Side-chain swaps in an antibody Fv against Aphis chromobox protein 3-like

Target, chromobox protein 3-like from Aphis (possibly a single domain): MGNRKKYIFDPHKDPFINGYKCGLRPRAILAVVKIRGSRYCIMKWKGTEDASFVKYTFARDKFPVIVIKFYEQLAIQLQRE

Starting Fv: VH: EVQLLESGGDLIQPGGSLRLSCAASGVTLSNYSMSWVRQAPGKGLEWVSIIIIGGFEYYADSVKGRFTISRDNSKNTLYLQMHSLRAEDTAVYYCARWIYVAGFSVWGKGTTVTVSS VL: DIVMTQSPSFLSASVGDRVTITCRASQGDDDVLAWYQQKPGKAPKLLIQAVSILSSGVPSRFSGSGSGTEFTLTISSLQPEDFATYYCQQSEVIPFTFGQGTKVEIK

A model of the two together, with the target as the first chain:
Amino acid sequence: MGNRKKYIFDPHKDPFINGYKCGLRPRAILAVVKIRGSRYCIMKWKGTEDASFVKYTFARDKFPVIVIKFYEQLAIQLQRE
Amino acid sequence: EVQLLESGGDLIQPGGSLRLSCAASGVTLSNYSMSWVRQAPGKGLEWVSIIIIGGFEYYADSVKGRFTISRDNSKNTLYLQMHSLRAEDTAVYYCARWIYVAGFSVWGKGTTVTVSS
Amino acid sequence: DIVMTQSPSFLSASVGDRVTITCRASQGDDDVLAWYQQKPGKAPKLLIQAVSILSSGVPSRFSGSGSGTEFTLTISSLQPEDFATYYCQQSEVIPFTFGQGTKVEIK
């Protein structure tokens, strides 16, 4: 195994931990919000029930289909509201 | 039908503590971002706190360090734990469901907190 | 924080009047602005989402417009049930902020 450090996904310790960089794959965007001038996706990850914040631009560039699906579902929801 | 019902408002002295509850029906709270919004007598609306999907919490500066938002998914209930209450915390407290882009789409009926000697 | 300023704070009008309420944001953003109606003793009710989208069940006499820092709520022909207090709100940037409110009363 050597000295290779395993990257642990723990959003309770760091809400901004990027699950993709921990080896996880995205399941869905749960919400979008602006915090301190930056837009974040709240990303749910495959293989865990936990979510974390991912910068919108990262999600848009890396997971464009996930972003598109979120906005399609949002448009449907807004018609009911 | 989505309904939100707040409870736990009371008359309390400055420095006191109080826990507000918001019971939900027709909706699973863990699927939504939920917020507390308050309104002082004769005044406008003031956002207090939100618990975002995934469990992330944010607070208005005026209550940061004194109030804690939480939820109990088994009871489908949102809470606001308030400590070190001040006269300026006197208000009707509403729980509300936040939807990105839409705003606060569903509101409870409110519960009244009065902080006075 | 984005400060939302409504004008007027108070408005006296008659049934049938056209009413316009203005909301100004201290900073321009992505035009994520809501309008709420509140009657005395009641919780606020969402009227308009995203500047101009009417919420379900809201009469077509209500409309919203604007962009950048300036937004308006218009009631084209005021009805007796429209006498209430109206609030704008920017609803994307934490902390969320409301205008101070506009009370619409019968003349």

The site spanned a largely hydrophobic strand surface on the target (Leu30, Val32, Val33, Ile35, Ile42, Phe53), the basic pair Lys34 and Arg39, and a helical stretch leading from Phe70 to the terminal Glu81. Numbering runs sequentially along each chain and follows no antibody scheme. All structures and binding outcomes here were computed predictions, and none was measured.

The first variant was heavy-chain G54F in CDR-H2, where glycine had only grazed target Ala51. The swap likely disfavored complex formation by a wide margin, and the starting Fv remained the baseline. No reliable pose emerged. The loop may have lacked room for a ring or needed glycine's backbone freedom.

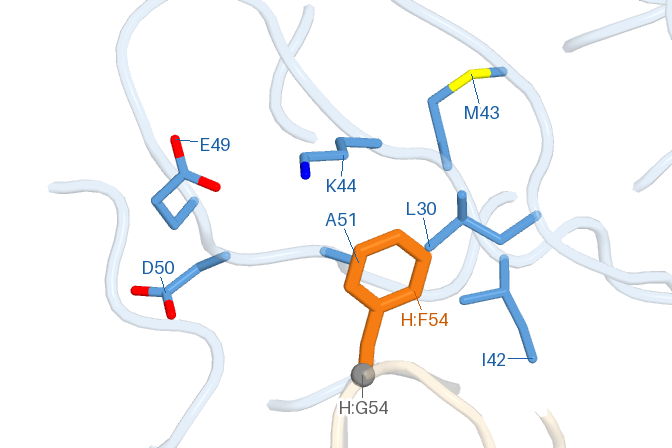
Heavy-chain G54F laid onto the earlier pose near target Leu30, Ile42 and Ala51, with the old side chain gray, the new one orange and target residues blue. Here and below, any dashes link polar atoms that lie close in one sampled model; only those that persist from model to model count as bonds in the text.

Heavy-chain I52L changed a CDR-H2 residue that rested against target Ile42. As modeled, it appeared to enhance binding greatly, and it became the baseline. Leucine kept that contact and also reached target Phe53. Moving the branch point one carbon outward probably fitted the same hydrophobic volume better to the strand surface.

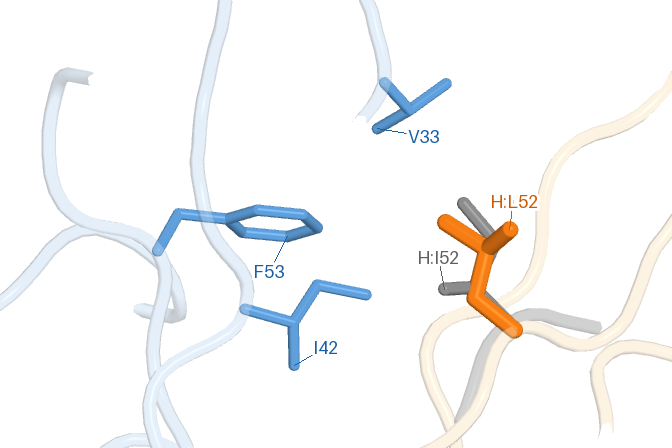
Heavy-chain I52L with target Val33, Ile42 and Phe53.

Next door, heavy-chain I53P replaced an isoleucine lying on target Leu30. Here predicted binding held about steady, and the swap was not kept. Proline touched both Leu30 and Ala31 of the target, so its compact nonpolar ring seemed an adequate substitute, though the added contact brought no evident gain.

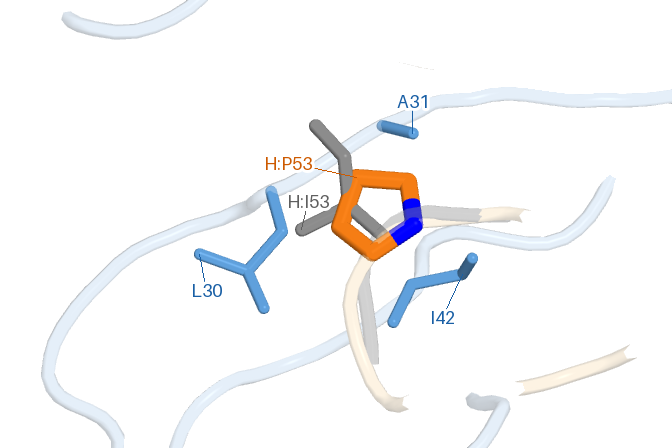
Heavy-chain I53P with target Leu30, Ala31 and Ile42.

Heavy-chain F56Y added a hydroxyl to a CDR-H2 ring nestled among target Pro15, Ile42, Ala51 and Phe53. It likely disfavored complex formation strongly and was dropped. Tyrosine kept Pro15 and Phe53 and hydrogen-bonded to the Ala51 backbone, but no longer packed against Ile42 or Ala51. Accommodating the polar group may have pulled the ring out of its hydrophobic seat.

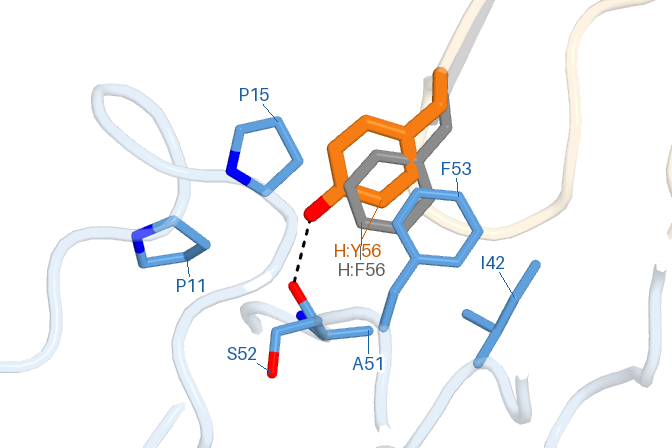
Heavy-chain F56Y with target Pro15, Ile42, Ala51 and Phe53.

Light-chain V93E put an acid in CDR-L3, where valine had leaned on target Lys34. The modeled swap appeared to enhance binding and joined the baseline. Glutamate still lay against Lys34 and added a hydrogen bond to the backbone of target Gly37. That bond probably helped, as may a negative charge near target Lys34 and Arg36.

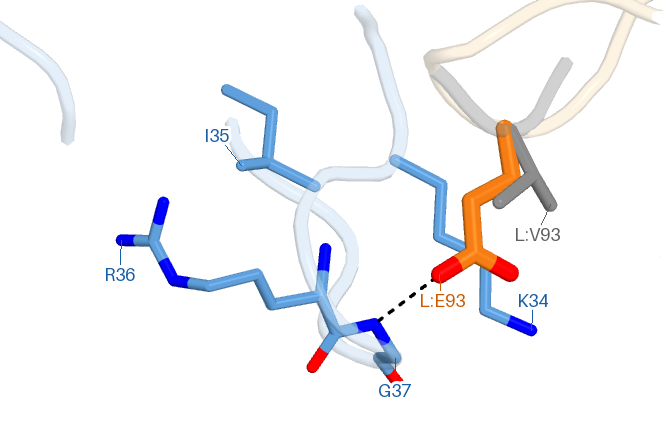
Light-chain V93E with target Lys34, Ile35, Arg36 and Gly37.

Heavy-chain Y100M replaced a CDR-H3 tyrosine that touched target Val32, Phe70, Tyr71 and Leu74. Here the swap lowered predicted binding, so tyrosine stayed. Methionine reached the same residues, while heavy-chain Ser105 lost its packing against target Glu81. The unchanged local contacts did not explain the decline.

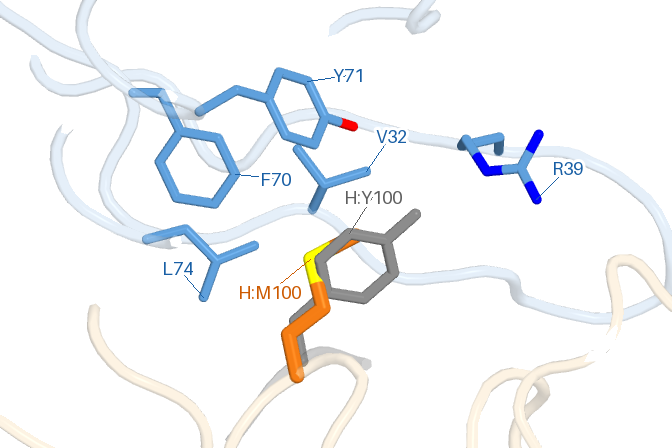
Heavy-chain Y100M with target Val32, Phe70, Tyr71 and Leu74.

Heavy-chain F56L exchanged the ring contacting target Pro15, Ile42, Ala51 and Phe53 for a smaller aliphatic group. It likely disfavored complex formation and was set aside. Leucine held Pro15 and Phe53 and picked up target Phe16, but gave up Ile42 and Ala51. Heavy-chain Leu52 also shifted from target Ile42 to Val33, and light-chain Glu92 lost its backbone hydrogen bond with target Lys34. As with tyrosine, poorer coverage of Ile42 was a plausible cause.

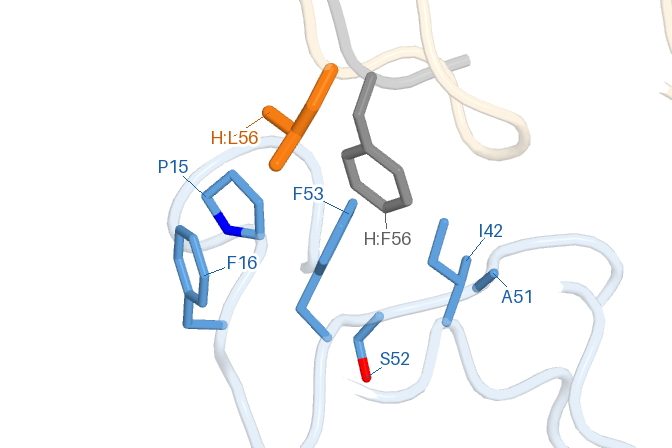
Heavy-chain F56L with target Pro15, Phe16, Ile42, Ala51 and Phe53.

Heavy-chain S105R altered a CDR-H3 serine that sat against target Glu81 and hydrogen-bonded to it. In the model it appeared to impair binding, and the baseline stood. Arginine touched Glu81 but formed neither a hydrogen bond nor a salt bridge, and light-chain Gln49 and Ser56 lost their hydrogen bonds to the Glu81 backbone. Despite the complementary charge, its bulk probably disturbed the polar network around the target's terminus.

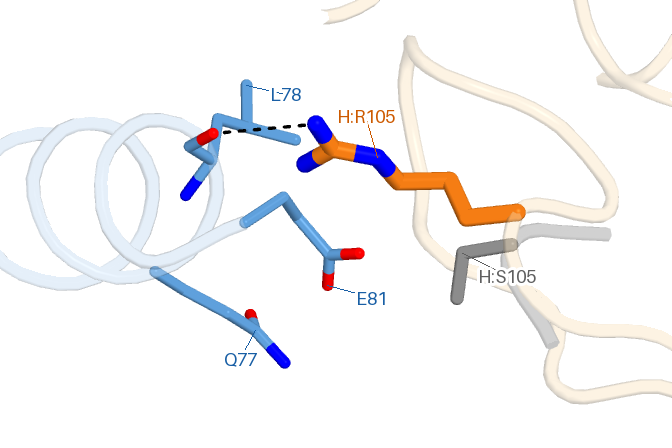
Heavy-chain S105R with target Gln77, Leu78 and Glu81.

Light-chain I94L changed a CDR-L3 residue that contacted target Val33 and shared a backbone hydrogen bond with target Lys34. Here computed binding stayed about level, and isoleucine was retained. Leucine made both interactions, which suggested that either isomer could cover Val33 without upsetting the backbone pairing.

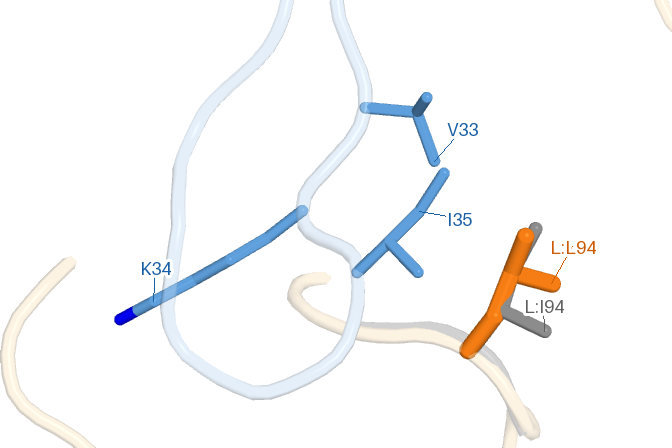
Light-chain I94L with target Val33, Lys34 and Ile35.

Heavy-chain W98F shrank a CDR-H3 aromatic that lay against target Val33 in the baseline. The swap likely disfavored complex formation and was not adopted. Phenylalanine had no lasting contact with the target. Heavy-chain Leu52 picked up Val33, but heavy-chain Tyr100 lost target Tyr71, and light-chain Glu92 lost its backbone bond with target Lys34. The larger indole probably supplied the reach to Val33 and may have steadied nearby loops.

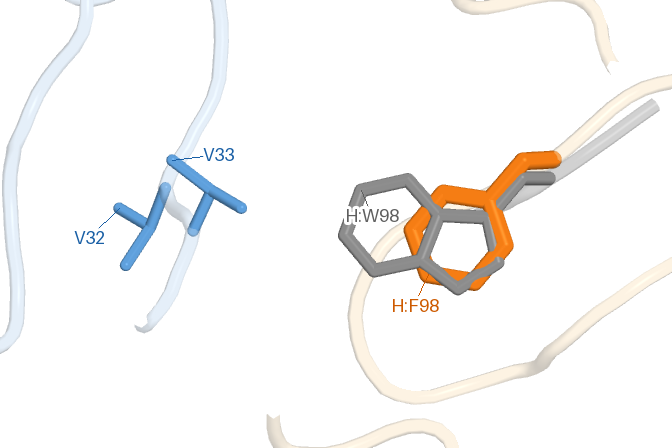
Heavy-chain W98F with target Val32 and Val33.

Light-chain E93L replaced the glutamate that touched target Lys34 and bonded to the Gly37 backbone. When modeled, it appeared to impair binding severely, so glutamate stayed. The complex could not be placed with confidence, leaving no contacts to interpret. Losing the hydrogen bond and charge may have contributed, but nonpolar valine had been accommodated here, so leucine's shape may also have mattered.

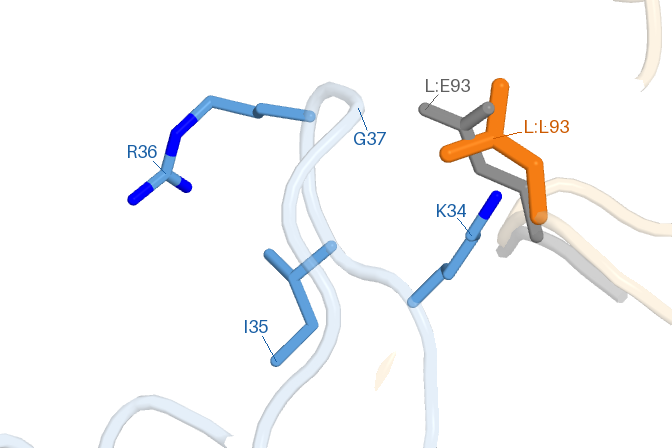
Light-chain E93L with target Lys34, Ile35, Arg36 and Gly37.

Light-chain D30G removed a CDR-L1 side chain that formed a salt bridge with target Arg39. Here the swap kept predicted binding roughly steady and was not carried forward. Glycine made no persistent target contact. The bridge seemed dispensable, perhaps because light-chain Glu92 also paired with Arg39.

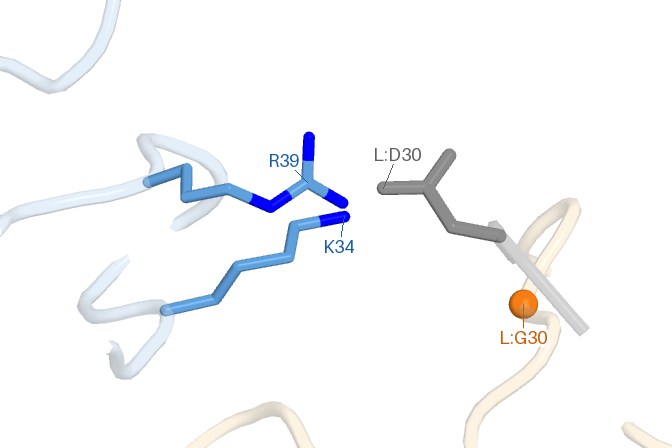
Light-chain D30G with target Lys34 and Arg39.

Light-chain D30L put a hydrophobic group in place of the same partner of target Arg39. It likely left complex formation about unchanged, and aspartate remained in the baseline. Leucine did not engage the target consistently, while neighboring light-chain Asp31 took up a salt bridge with Arg39. The acids of this loop apparently could stand in for one another.

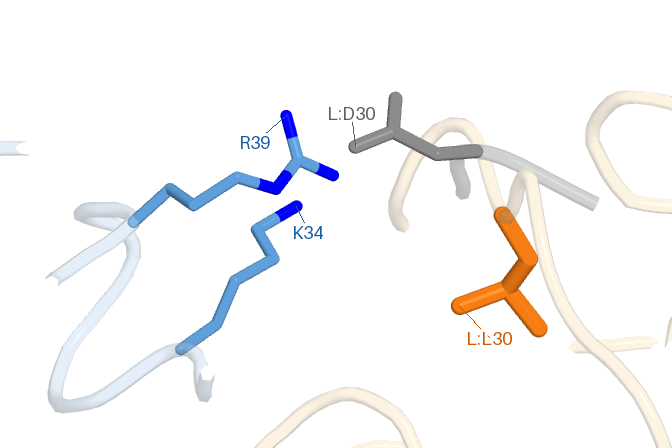
Light-chain D30L with target Lys34 and Arg39.

Heavy-chain Y100S placed a small polar residue where tyrosine spanned target Val32, Phe70, Tyr71 and Leu74. The modeled variant appeared to bind better and became the baseline. Serine gave up that packing and hydrogen-bonded to the Val32 backbone. Light-chain Gln49 gained a hydrogen bond to the backbone of target Leu78, while heavy-chain Val101 lost contact with that residue. The new bonds may have outweighed the lost packing, a trade methionine had not offered.

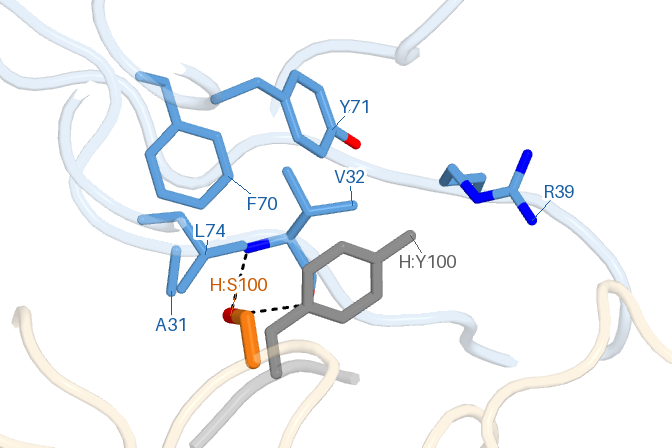
Heavy-chain Y100S with target Val32, Phe70, Tyr71 and Leu74.

Heavy-chain Y58V shortened a CDR-H2 residue that rested on target Ile35. Here predicted binding fell sharply, and the swap was discarded. Valine made no stable target contact, probably because it was too short to reach this part of the hydrophobic surface.

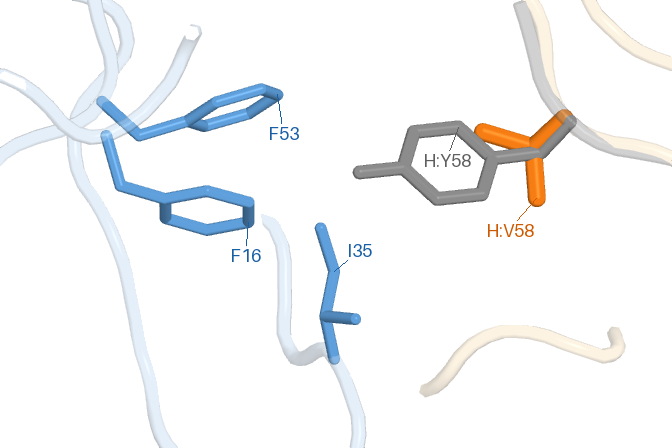
Heavy-chain Y58V with target Phe16, Ile35 and Phe53.

The best design overall carried heavy-chain I52L/Y100S and light-chain V93E. It had a confidently modeled interface and was predicted to bind far better than the starting Fv.

Final Fv: VH: EVQLLESGGDLIQPGGSLRLSCAASGVTLSNYSMSWVRQAPGKGLEWVSIILIGGFEYYADSVKGRFTISRDNSKNTLYLQMHSLRAEDTAVYYCARWISVAGFSVWGKGTTVTVSS VL: DIVMTQSPSFLSASVGDRVTITCRASQGDDDVLAWYQQKPGKAPKLLIQAVSILSSGVPSRFSGSGSGTEFTLTISSLQPEDFATYYCQQSEEIPFTFGQGTKVEIK

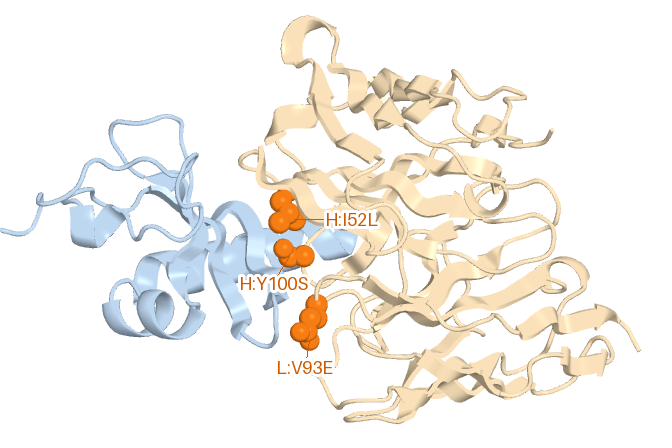
The whole final complex, with the target pale blue, the Fv pale orange and the side chains changed by heavy-chain I52L/Y100S and light-chain V93E as orange spheres.

Against this target, the predictions favored closely fitted hydrophobic cover for the strand surface: heavy-chain Leu52 and Phe56 over target Ile42 and Phe53, heavy-chain Tyr58 on target Ile35, and heavy-chain Trp98 on target Val33. They also favored polar side chains able to reach the target's backbone, with heavy-chain Ser100 bonding to Val32 and light-chain Glu93 to Gly37. Light-chain Glu92 and Ile94 paired with the backbone of target Lys34, while heavy-chain Arg97 and Ser105 and light-chain Ser55 and Ser56 held target Glu81.

Heavy-chain position 53 and light-chain positions 30 and 94 tolerated the swaps tried. On the heavy chain, the predictions argued against bulky residues at 54 and 105, smaller ones at 56, 58 and 98, a ring hydroxyl at 56 and methionine at 100. On the light chain, the swap to avoid was leucine at 93.